Designing a minibinder against an ArpU family transcriptional regulator

This site asks one small protein to satisfy two kinds of chemistry. Part of the target's surface is oily, with leucine, phenylalanine and proline side chains that water solvates poorly. Nearby, lysines, arginines and acidic residues mingle with tyrosines, and a polar group buried there needs a partner to replace the water it loses.

Target sequence: MSAQVQEQLSFLQPVNETEVRKAVVKELKEYKTLRVALQNRQELREKGIGQLFPRLQPTETINELKANQIDRALQYSLDEIERRIVEEKYLSTSRVKDINVYLDLGLTKDQYYTKKKDAIRQIATALGMI

Starting binder, 92 residues: QRLAGRRGEARYSRRELRRVYRRVKRAVRVAQAAQRGRRSERELERAAARALRRLRGLSAVDRERVSAFFDEEDDEDVSGYLFQQMLREAAQ

This is the structural model for those sequences.
């Protein structure tokens, strides 16, 4: 019975998809802000300016490393459609629903959710999470 | 409240389709929890069977309306991939 049930339900058992997706999405949301912070610091460095606003806590080197690694994952680990999905869904200035993304890209629901899952897995692999 | 039509074009009410949507979403959540060992195979079997029975009782048009609830809610805790797999399985 258990083996028969598992075979009938095999379509519901992708390995670790949910935990991987939640972890990657969390990092992508943090990346949005970290990337802006790095761009601002680079601008100040280029202009020879120390700081414009009070520093309320120490700058963390780990955040710079995370942003740079995510940058590389987005640039080198995804095909064009995968990258556009991640950018439109998770890196837009406002919350964007899945339906708006797949309609904008001209994808079917099946194509979209498969490509999104693949993109998230590629990012997770690039970041060493899996 | 059941609405039936010929050739599987019955139109269920929005309220009834939302109930089907919630049952499918629960099945996906149980599958996600089972992947982490927090739900038994029996719990997954029951949840999936209930969801598939409801989906198979719908026309293709009404199954698409169920899918639309997921797209509008955009619940990140629920796997869109698994949700779409449920719809695909029901359409066979």
């Amino acid at each position: 019975m258990s083996a028969q049930v598992q075979e009938q339900l095999s379509f519901l058992q992708p390995v670790n998809e949910t935990e991987v997706r939640k972890a990657v999405v969390k990092e992508l949301k943090e990346y949005k802000t970290l990337r802006v912070a790095l761009q601002n610091r680079q601008e100040l460095r280029e202009k020879g300016i120390g700081q414009l606003f009070p520093r309320l806590q120490p700058t963390e080197t780990i955040n710079e490393l995370k942003a740079n690694q995510i940058d590389r994952a987005l640039q080198y680990s995804l095909d064009e459609i995968e990258r556009r999905i991640v950018e439109e869904k998770y890196l837009s200035t406002s919350r964007v629903k899945d339906i708006n993304v797949y309609l904008d890209l001209g994808l079917t629901k099946d194509q979209y959710y498969t490509k999104k899952k693949d993109a998230i897995r590629q990012i997770a692999t690039a970041l060493g999470m899996i | 409240q059941r609405l039936a039509g010929r050739r599987g074009e019955a139109r269920y009410s929005r309220r009834e389709l939302r109930r089907v949507y919630r049952r499918v979403k629960r099945a996906v959540r149980v599958a996600q929890a089972a992947q982490r060992g927090r739900r038994s195979e029996r719990e997954l079997e029951r949840a999936a069977a209930r969801a598939l029975r409801r989906l198979r009782g719908l026309s293709a048009v009404d199954r698409e309306r169920v899918s639309a609830f997921f797209d509008e809610e955009d619940d990140e805790d629920v796997s869109g991939y698994l949700f779409q797999q449920m719809l695909r399985e029901a359409a066979q």

All structures and binding effects described here are inferred by computation, and none has been observed in an experiment.

In the starting model, binder helices 1, 2 and 4 meet the target's N-terminal stretch, including L9, F11, L12 and P14. Helix 3, the loop after it and part of helix 4 face a more polar region that includes target K89, R95, K109 and Y113. Each round makes one or more swaps in the template, the best design so far, and is judged against it. Swaps always refer to the binder.

Round 1. The swaps D71W/S79K make the design far less likely to bind, by the model. In the template, D71 of helix 3 rests against target I99, hydrogen-bonds to Y102 and forms a salt bridge with K109, while loop residue S79 hydrogen-bonds to target E17. Tryptophan is bulky and cannot supply that salt bridge, and lysine is much longer than serine. The variant cannot be placed reliably, so its contacts are unknown and either swap could be responsible. The template stays.

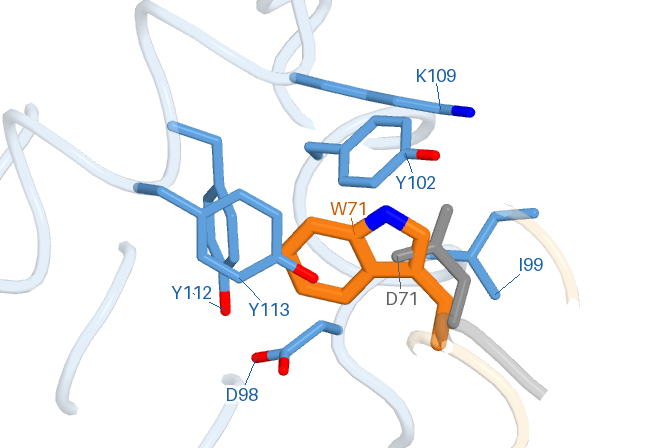
D71W near target I99, Y102 and K109, with the variant laid onto the earlier pose; the old side chain is gray, the new one orange and target residues blue. These views use one predicted model apiece and draw its polar contacts as dashes; the description keeps to bonds found in a majority of the models.

Round 2. With V78E/S79I/Y81V, the design is a much poorer predicted binder and is set aside. In the template, loop residue V78 only grazes target R21, and Y81 of helix 4 lies against target K117. Isoleucine cannot keep the hydrogen bond from S79 to target E17, and valine has far less reach than tyrosine. These losses are plausible causes, but there is no dependable model of the complex to check them against.

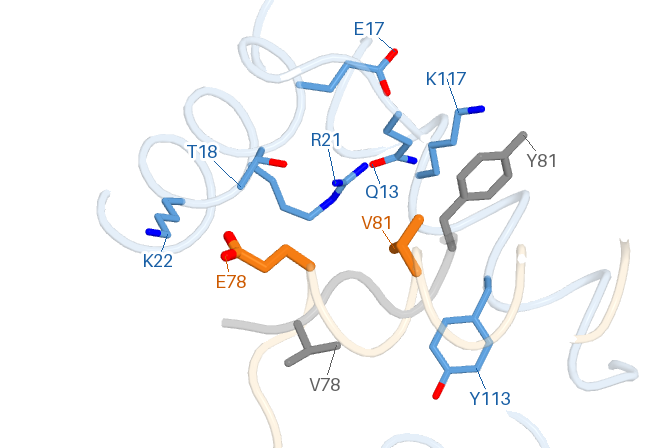
Y81V and V78E, with target E17, R21, Y113 and K117.

Round 3. V78Q/Y81M/L82G is predicted to weaken binding sharply, and again the model finds no trustworthy placement. Besides changing V78 and removing the Y81 ring, this set deletes the side chain of L82, which covers target L12 and P14. Glycine offers no such cover and tends to destabilize helices, so helix 4 may suffer in both fit and fold. The starting design remains the template.

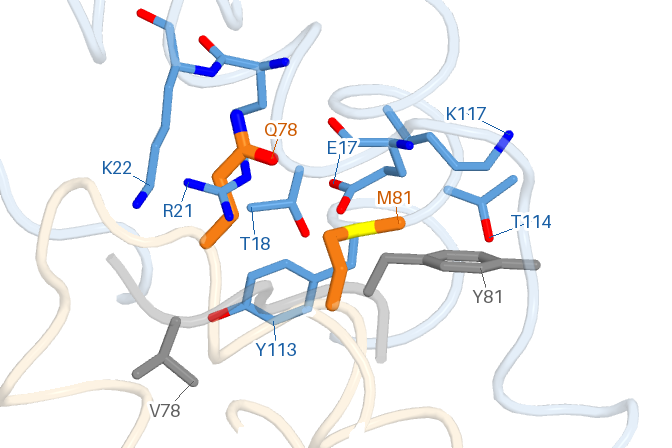
Y81M and V78Q, laid onto the earlier pose, near target R21, Y113 and K117.

Round 4. E41D leaves predicted binding essentially unchanged and is not kept. On helix 2, E41 brushes target Q6, whereas the shorter aspartate, with the same charge, touches target M1. The salt bridge from binder E76 to target K29 also disappears, which suggests that neither it nor this peripheral contact matters much.

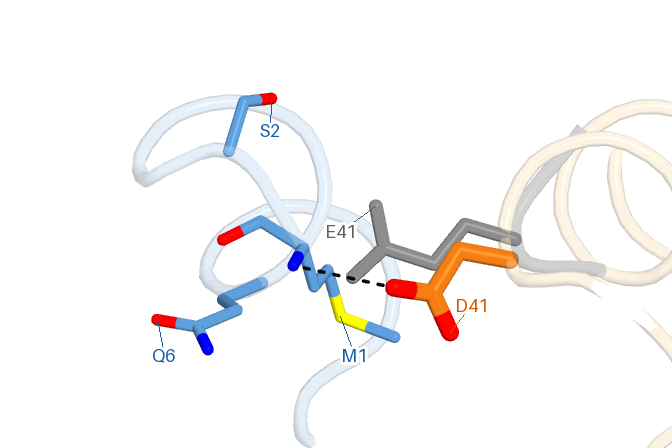
E41D beside target M1, S2 and Q6.

Round 5. F70M gives a better predicted binder and becomes the template. Both side chains lie against target Y113 from helix 3, so the partner is the same. Flexible methionine may settle against the tyrosine more comfortably than a rigid phenyl ring does, though the contacts alone do not show this. Nearby, binder Q84 shifts from target D110 toward K109, and the bridge from binder E76 to target K29 is lost.

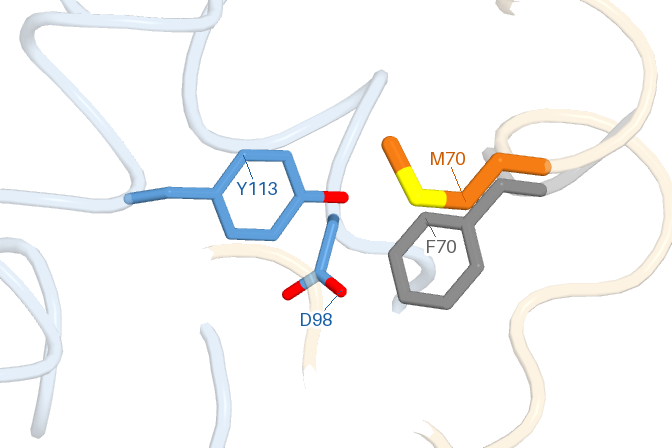
F70M with target Y113 and D98.

Round 6. E45L makes binding neither more nor less likely, by the model. The glutamate on helix 2 only skims target V5 and L9, while leucine sits against Q8 and L9. Binder Q85 also gains a hydrogen bond to the backbone of target F11. Leucine seems a natural match for this oily patch, but added contacts need not add up to a predicted gain. The template keeps E45.

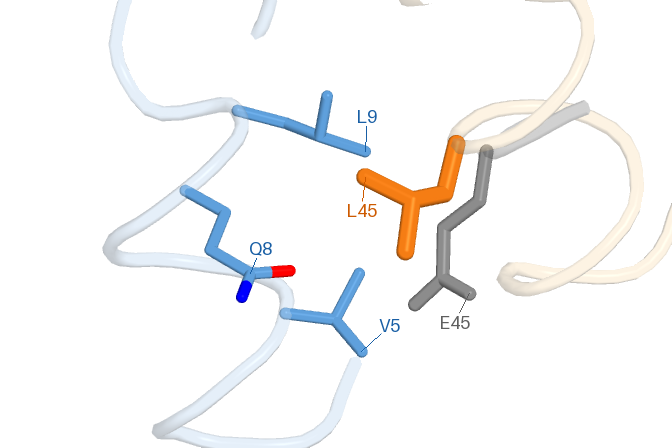
E45L facing target V5, Q8 and L9.

Round 7. The pair A31Y/Y81V is predicted to weaken binding and is dropped. On helix 1, tyrosine reaches target L12 and Q13, where alanine hardly meets L12. On helix 4, Y81 spans target P14, Y113, T114 and K117, and valine retains only Y113 and K117. Binder Q32, Q35 and M70 also lose contacts, although D71 gains some. The smaller residue 81 may no longer bridge the two target regions, or the new ring at 31 may displace its neighbors.

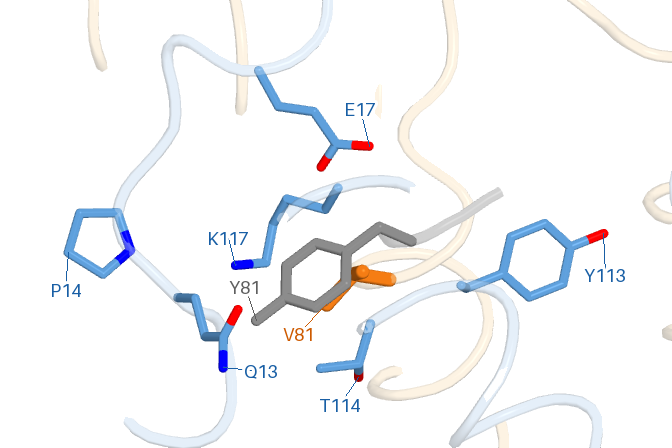
Y81V among target P14, Y113, T114 and K117.

Round 8. E45D/D74N produces a far poorer predicted binder, with no reliable docked arrangement, and the template stands. E45 has little contact to lose. Loop residue D74, however, forms salt bridges with target K89 and R95, lies against K97 and hydrogen-bonds to the target backbone. Asparagine keeps the shape but removes the charge. That is the likelier cause, despite the nearby negative charge of target D98, but the swap is not tested alone.

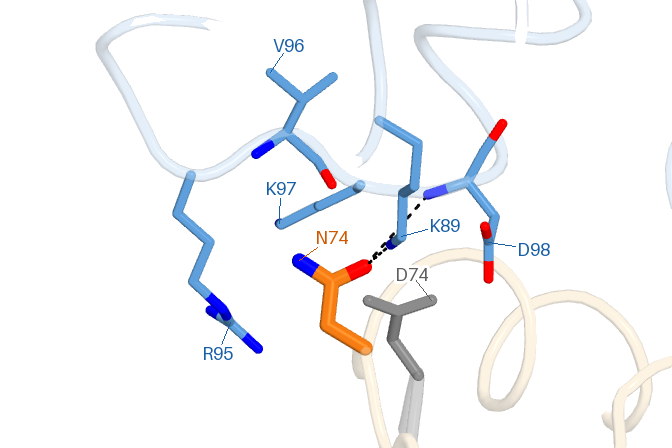
D74N with target K89, R95, K97 and D98.

Round 9. E45L/R54L/M86F is predicted to strengthen binding, and all three swaps enter the template. L45 again meets target Q8 and L9. F86 on helix 4 covers target F11 and L12, as methionine does, but with a broader, flatter face. Position 54 on helix 2 has no lasting target contact in either form. Elsewhere, binder L44 gains target L12, while binder R36 loses its salt bridge to target E19. Since E45L alone is neutral, the gain presumably needs one or both of the other swaps, perhaps through a snugger hydrophobic cluster.

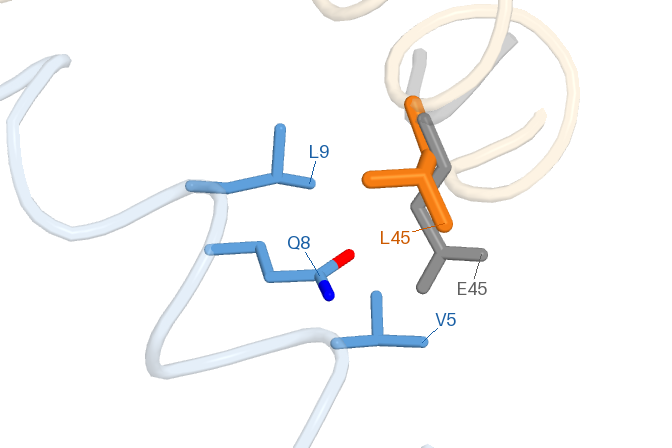
E45L alongside target V5, Q8 and L9.

Round 10. After K25R/R36A, the design is more likely to bind, by the model, and it takes over as template. Both positions are on helix 1. Residue 25 makes no persistent target contact before or after. R36 sits close to target K22, positive charge beside positive charge, and alanine removes that encounter without adding a contact. Relief of repulsion is a reasonable explanation, though K25R could contribute through the binder's own fold.

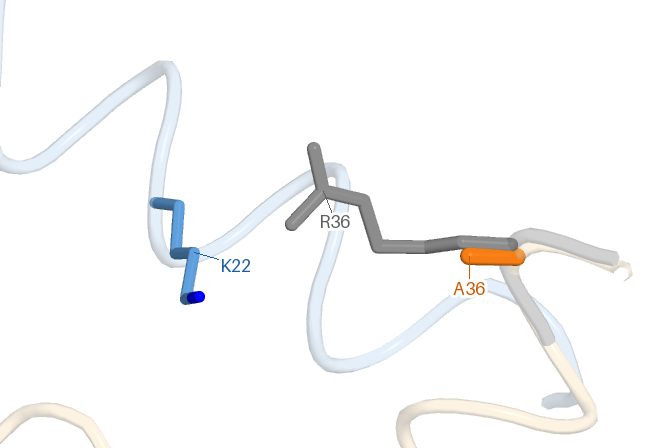
R36A near target K22.

Round 11. S79A/R88S makes a much poorer predicted binder and is discarded. Alanine lacks the hydroxyl with which S79 bonds to target E17. On helix 4, serine gives up the salt bridge from R88 to target D110 and scarcely reaches that residue. Binder Y81 also loses its hold on target Q13 and T114. Both swaps remove a partner for a target acid, so either may account for the drop.

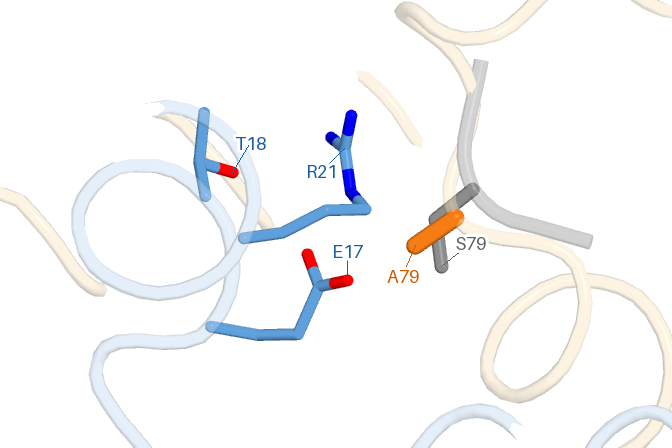
S79A with target E17, T18 and R21.

Round 12. By the model, S79P/Y81F is far less likely to bind, so the template is unchanged. Proline loses the hydrogen bond to target E17 and restricts the loop's backbone. Phenylalanine keeps the ring contacts with target Y113, T114 and K117 and also touches Q13 and V15, but it cannot make the tyrosine's hydrogen bond to the Q13 backbone. Ring contact evidently does not make up for the missing hydroxyls, the stiffened loop or both.

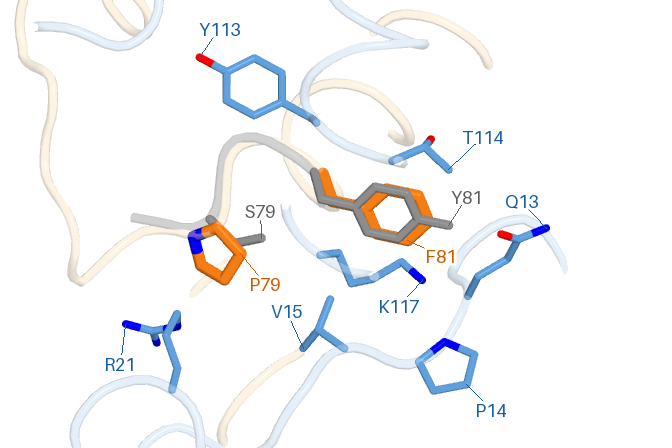
Y81F and S79P, with target Q13, V15, R21, Y113 and K117.

Round 13. Q35Y/E76G/R88T is predicted to weaken binding greatly and is not adopted. Q35 on helix 1 hydrogen-bonds to the backbone of target P14 and V15, whereas tyrosine merely leans on them. In the loop, glycine keeps the backbone bond to target R21 but surrenders the contact of E76 with target Y90, which binder D75 takes up. Threonine at 88 loses the salt bridge to target D110. With polar interactions disturbed in three places, no single swap can be blamed.

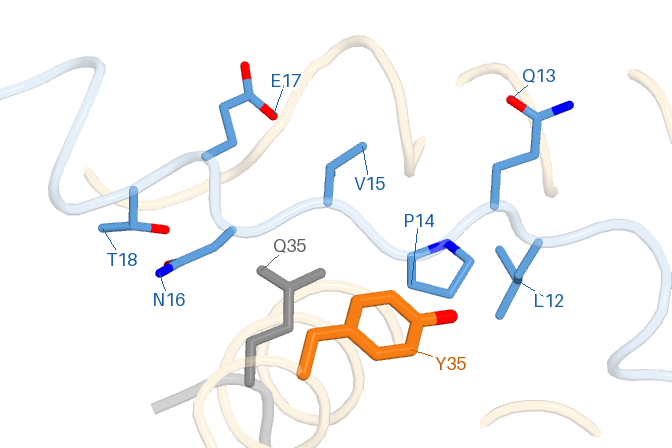
Q35Y beside target Q13, P14, V15 and T18.

Round 14. E9A/S79D/E89A yields a poorer predicted binder, and the template is retained. Binder position 9, in a loop, has no regular target contact either way. Aspartate at 79 loses the bond to target E17, as might be expected between two acids, and only grazes R21. Alanine at 89 on helix 4 still touches target F11. Binder L44 and L45 both lose target L9, though A48 reaches it, so a shifted helix 2 may share in the cost.

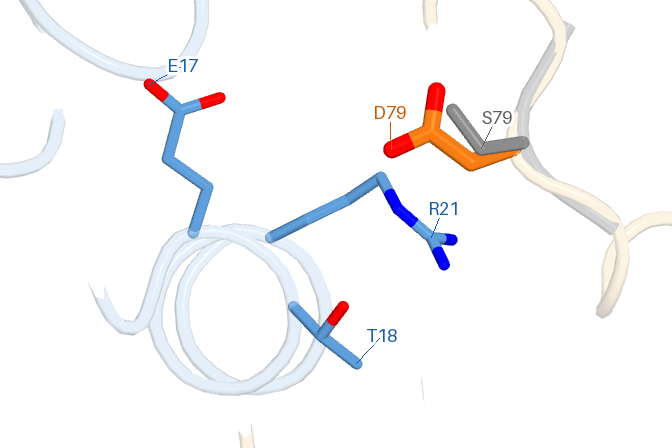
S79D near target E17, T18 and R21.

Round 15. With M70L/E89F, binding is predicted to weaken, and neither swap is kept. Leucine still meets target Y113, and phenylalanine adds target Q8 to the F11 contact that E89 makes. However, binder L44, L45 and L52 lose their respective contacts with target L9, Q8 and F11. The new ring may compete with helix 2 for this patch, while the effect of M70L cannot be separated out.

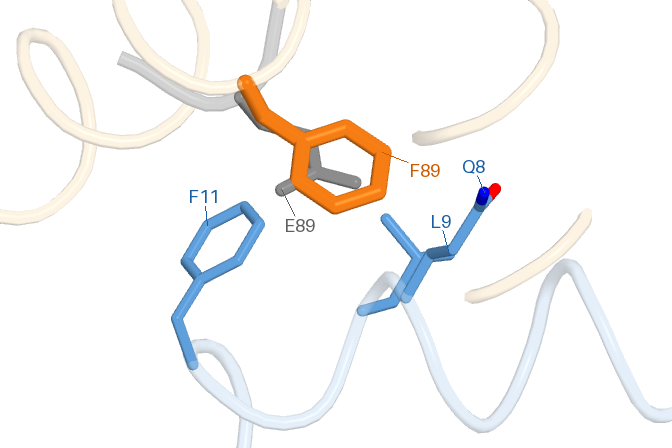
E89F with target Q8, L9 and F11.

Round 16. E89L on its own is less likely to bind, by the model, and the template keeps its glutamate. Like phenylalanine, leucine reaches target Q8 and F11, and again binder L45 leaves Q8 and L52 leaves F11. The bond from binder S79 to target E17 also goes. Small, branched and aromatic nonpolar residues have all accompanied a rearranged helix 2, so a polar residue at this edge may help preserve the fit.

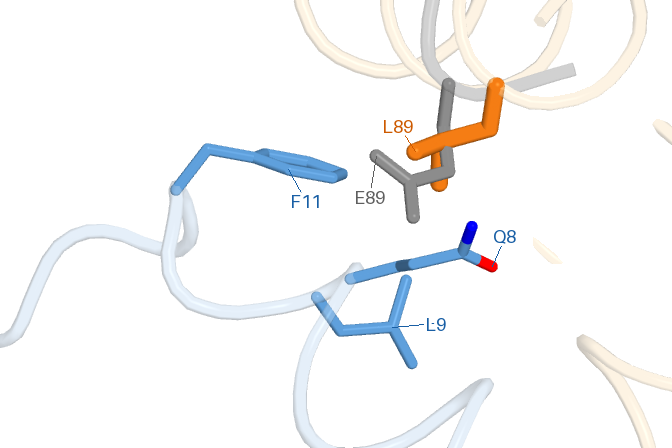
E89L with target Q8, L9 and F11.

Round 17. S67Q/G80V/Q84R results in a far poorer predicted binder and is left behind. S67 on helix 3 hydrogen-bonds to target K109 through both side chain and backbone, while glutamine only rests against it. On helix 4, valine presses on target Y113 where glycine hardly touches, and arginine adds a salt bridge to target D110 while keeping the K109 and Y113 contacts of Q84. Binder M70 loses Y113. Crowding around that tyrosine and the lost hydrogen bonds probably outweigh the new bridge.

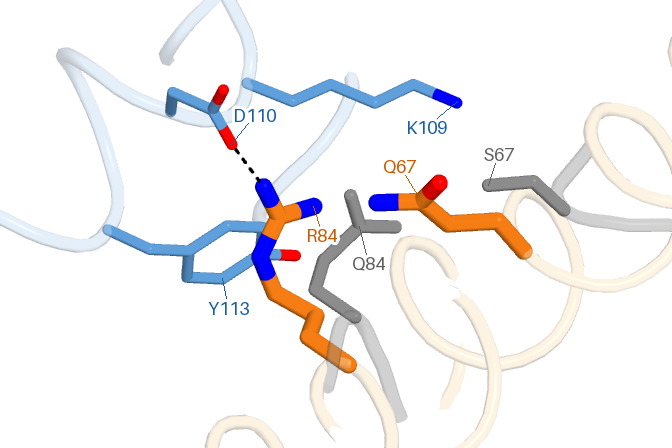
Q84R and S67Q around target K109, D110 and Y113.

The best design overall is the template from round 10, carrying K25R/R36A/E45L/R54L/F70M/M86F. It is a far better predicted binder than the start, and its interface is modelled with confidence.

Final binder: QRLAGRRGEARYSRRELRRVYRRVRRAVRVAQAAQAGRRSERELLRAAARALRLLRGLSAVDRERVSAFMDEEDDEDVSGYLFQQFLREAAQ

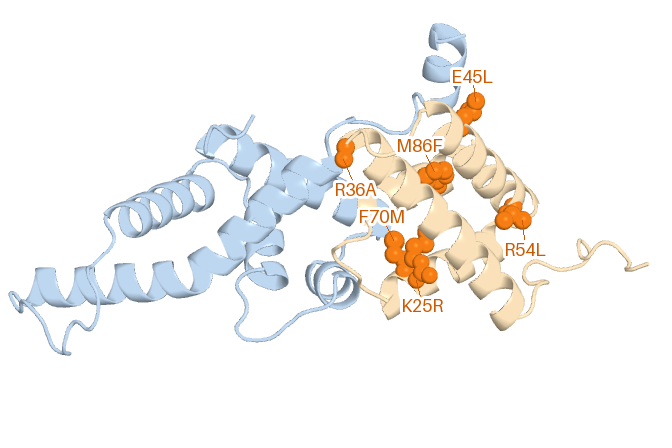
The whole final complex, with the target pale blue, the binder pale orange and side chains that differ from the start shown as orange spheres.

The predictions favor a binder that covers the target's L9, F11 and L12 with hydrophobic side chains, here L44, L45, L52 and F86, while keeping glutamate at binder 89 beside them. At target Y113, they prefer methionine to phenylalanine at binder 70. Tyrosine suits binder 81, where its ring meets target Y113, T114 and K117 and its hydroxyl can reach the Q13 backbone.

The polar part of the modelled interface calls for matched partners: binder D71 for target Y102 and K109, D74 for K89 and R95, and R88 for D110. Binder S67, S79 and Q35 supply hydrogen bonds to target K109, E17 and the P14–V15 backbone, respectively. Support for these positions comes from combined swaps, so their individual weights are uncertain. The predictions argue against trading these polar partners for bulk, adding side-chain volume around target Y113, making binder 89 nonpolar, or leaving an unpaired positive charge beside target K22.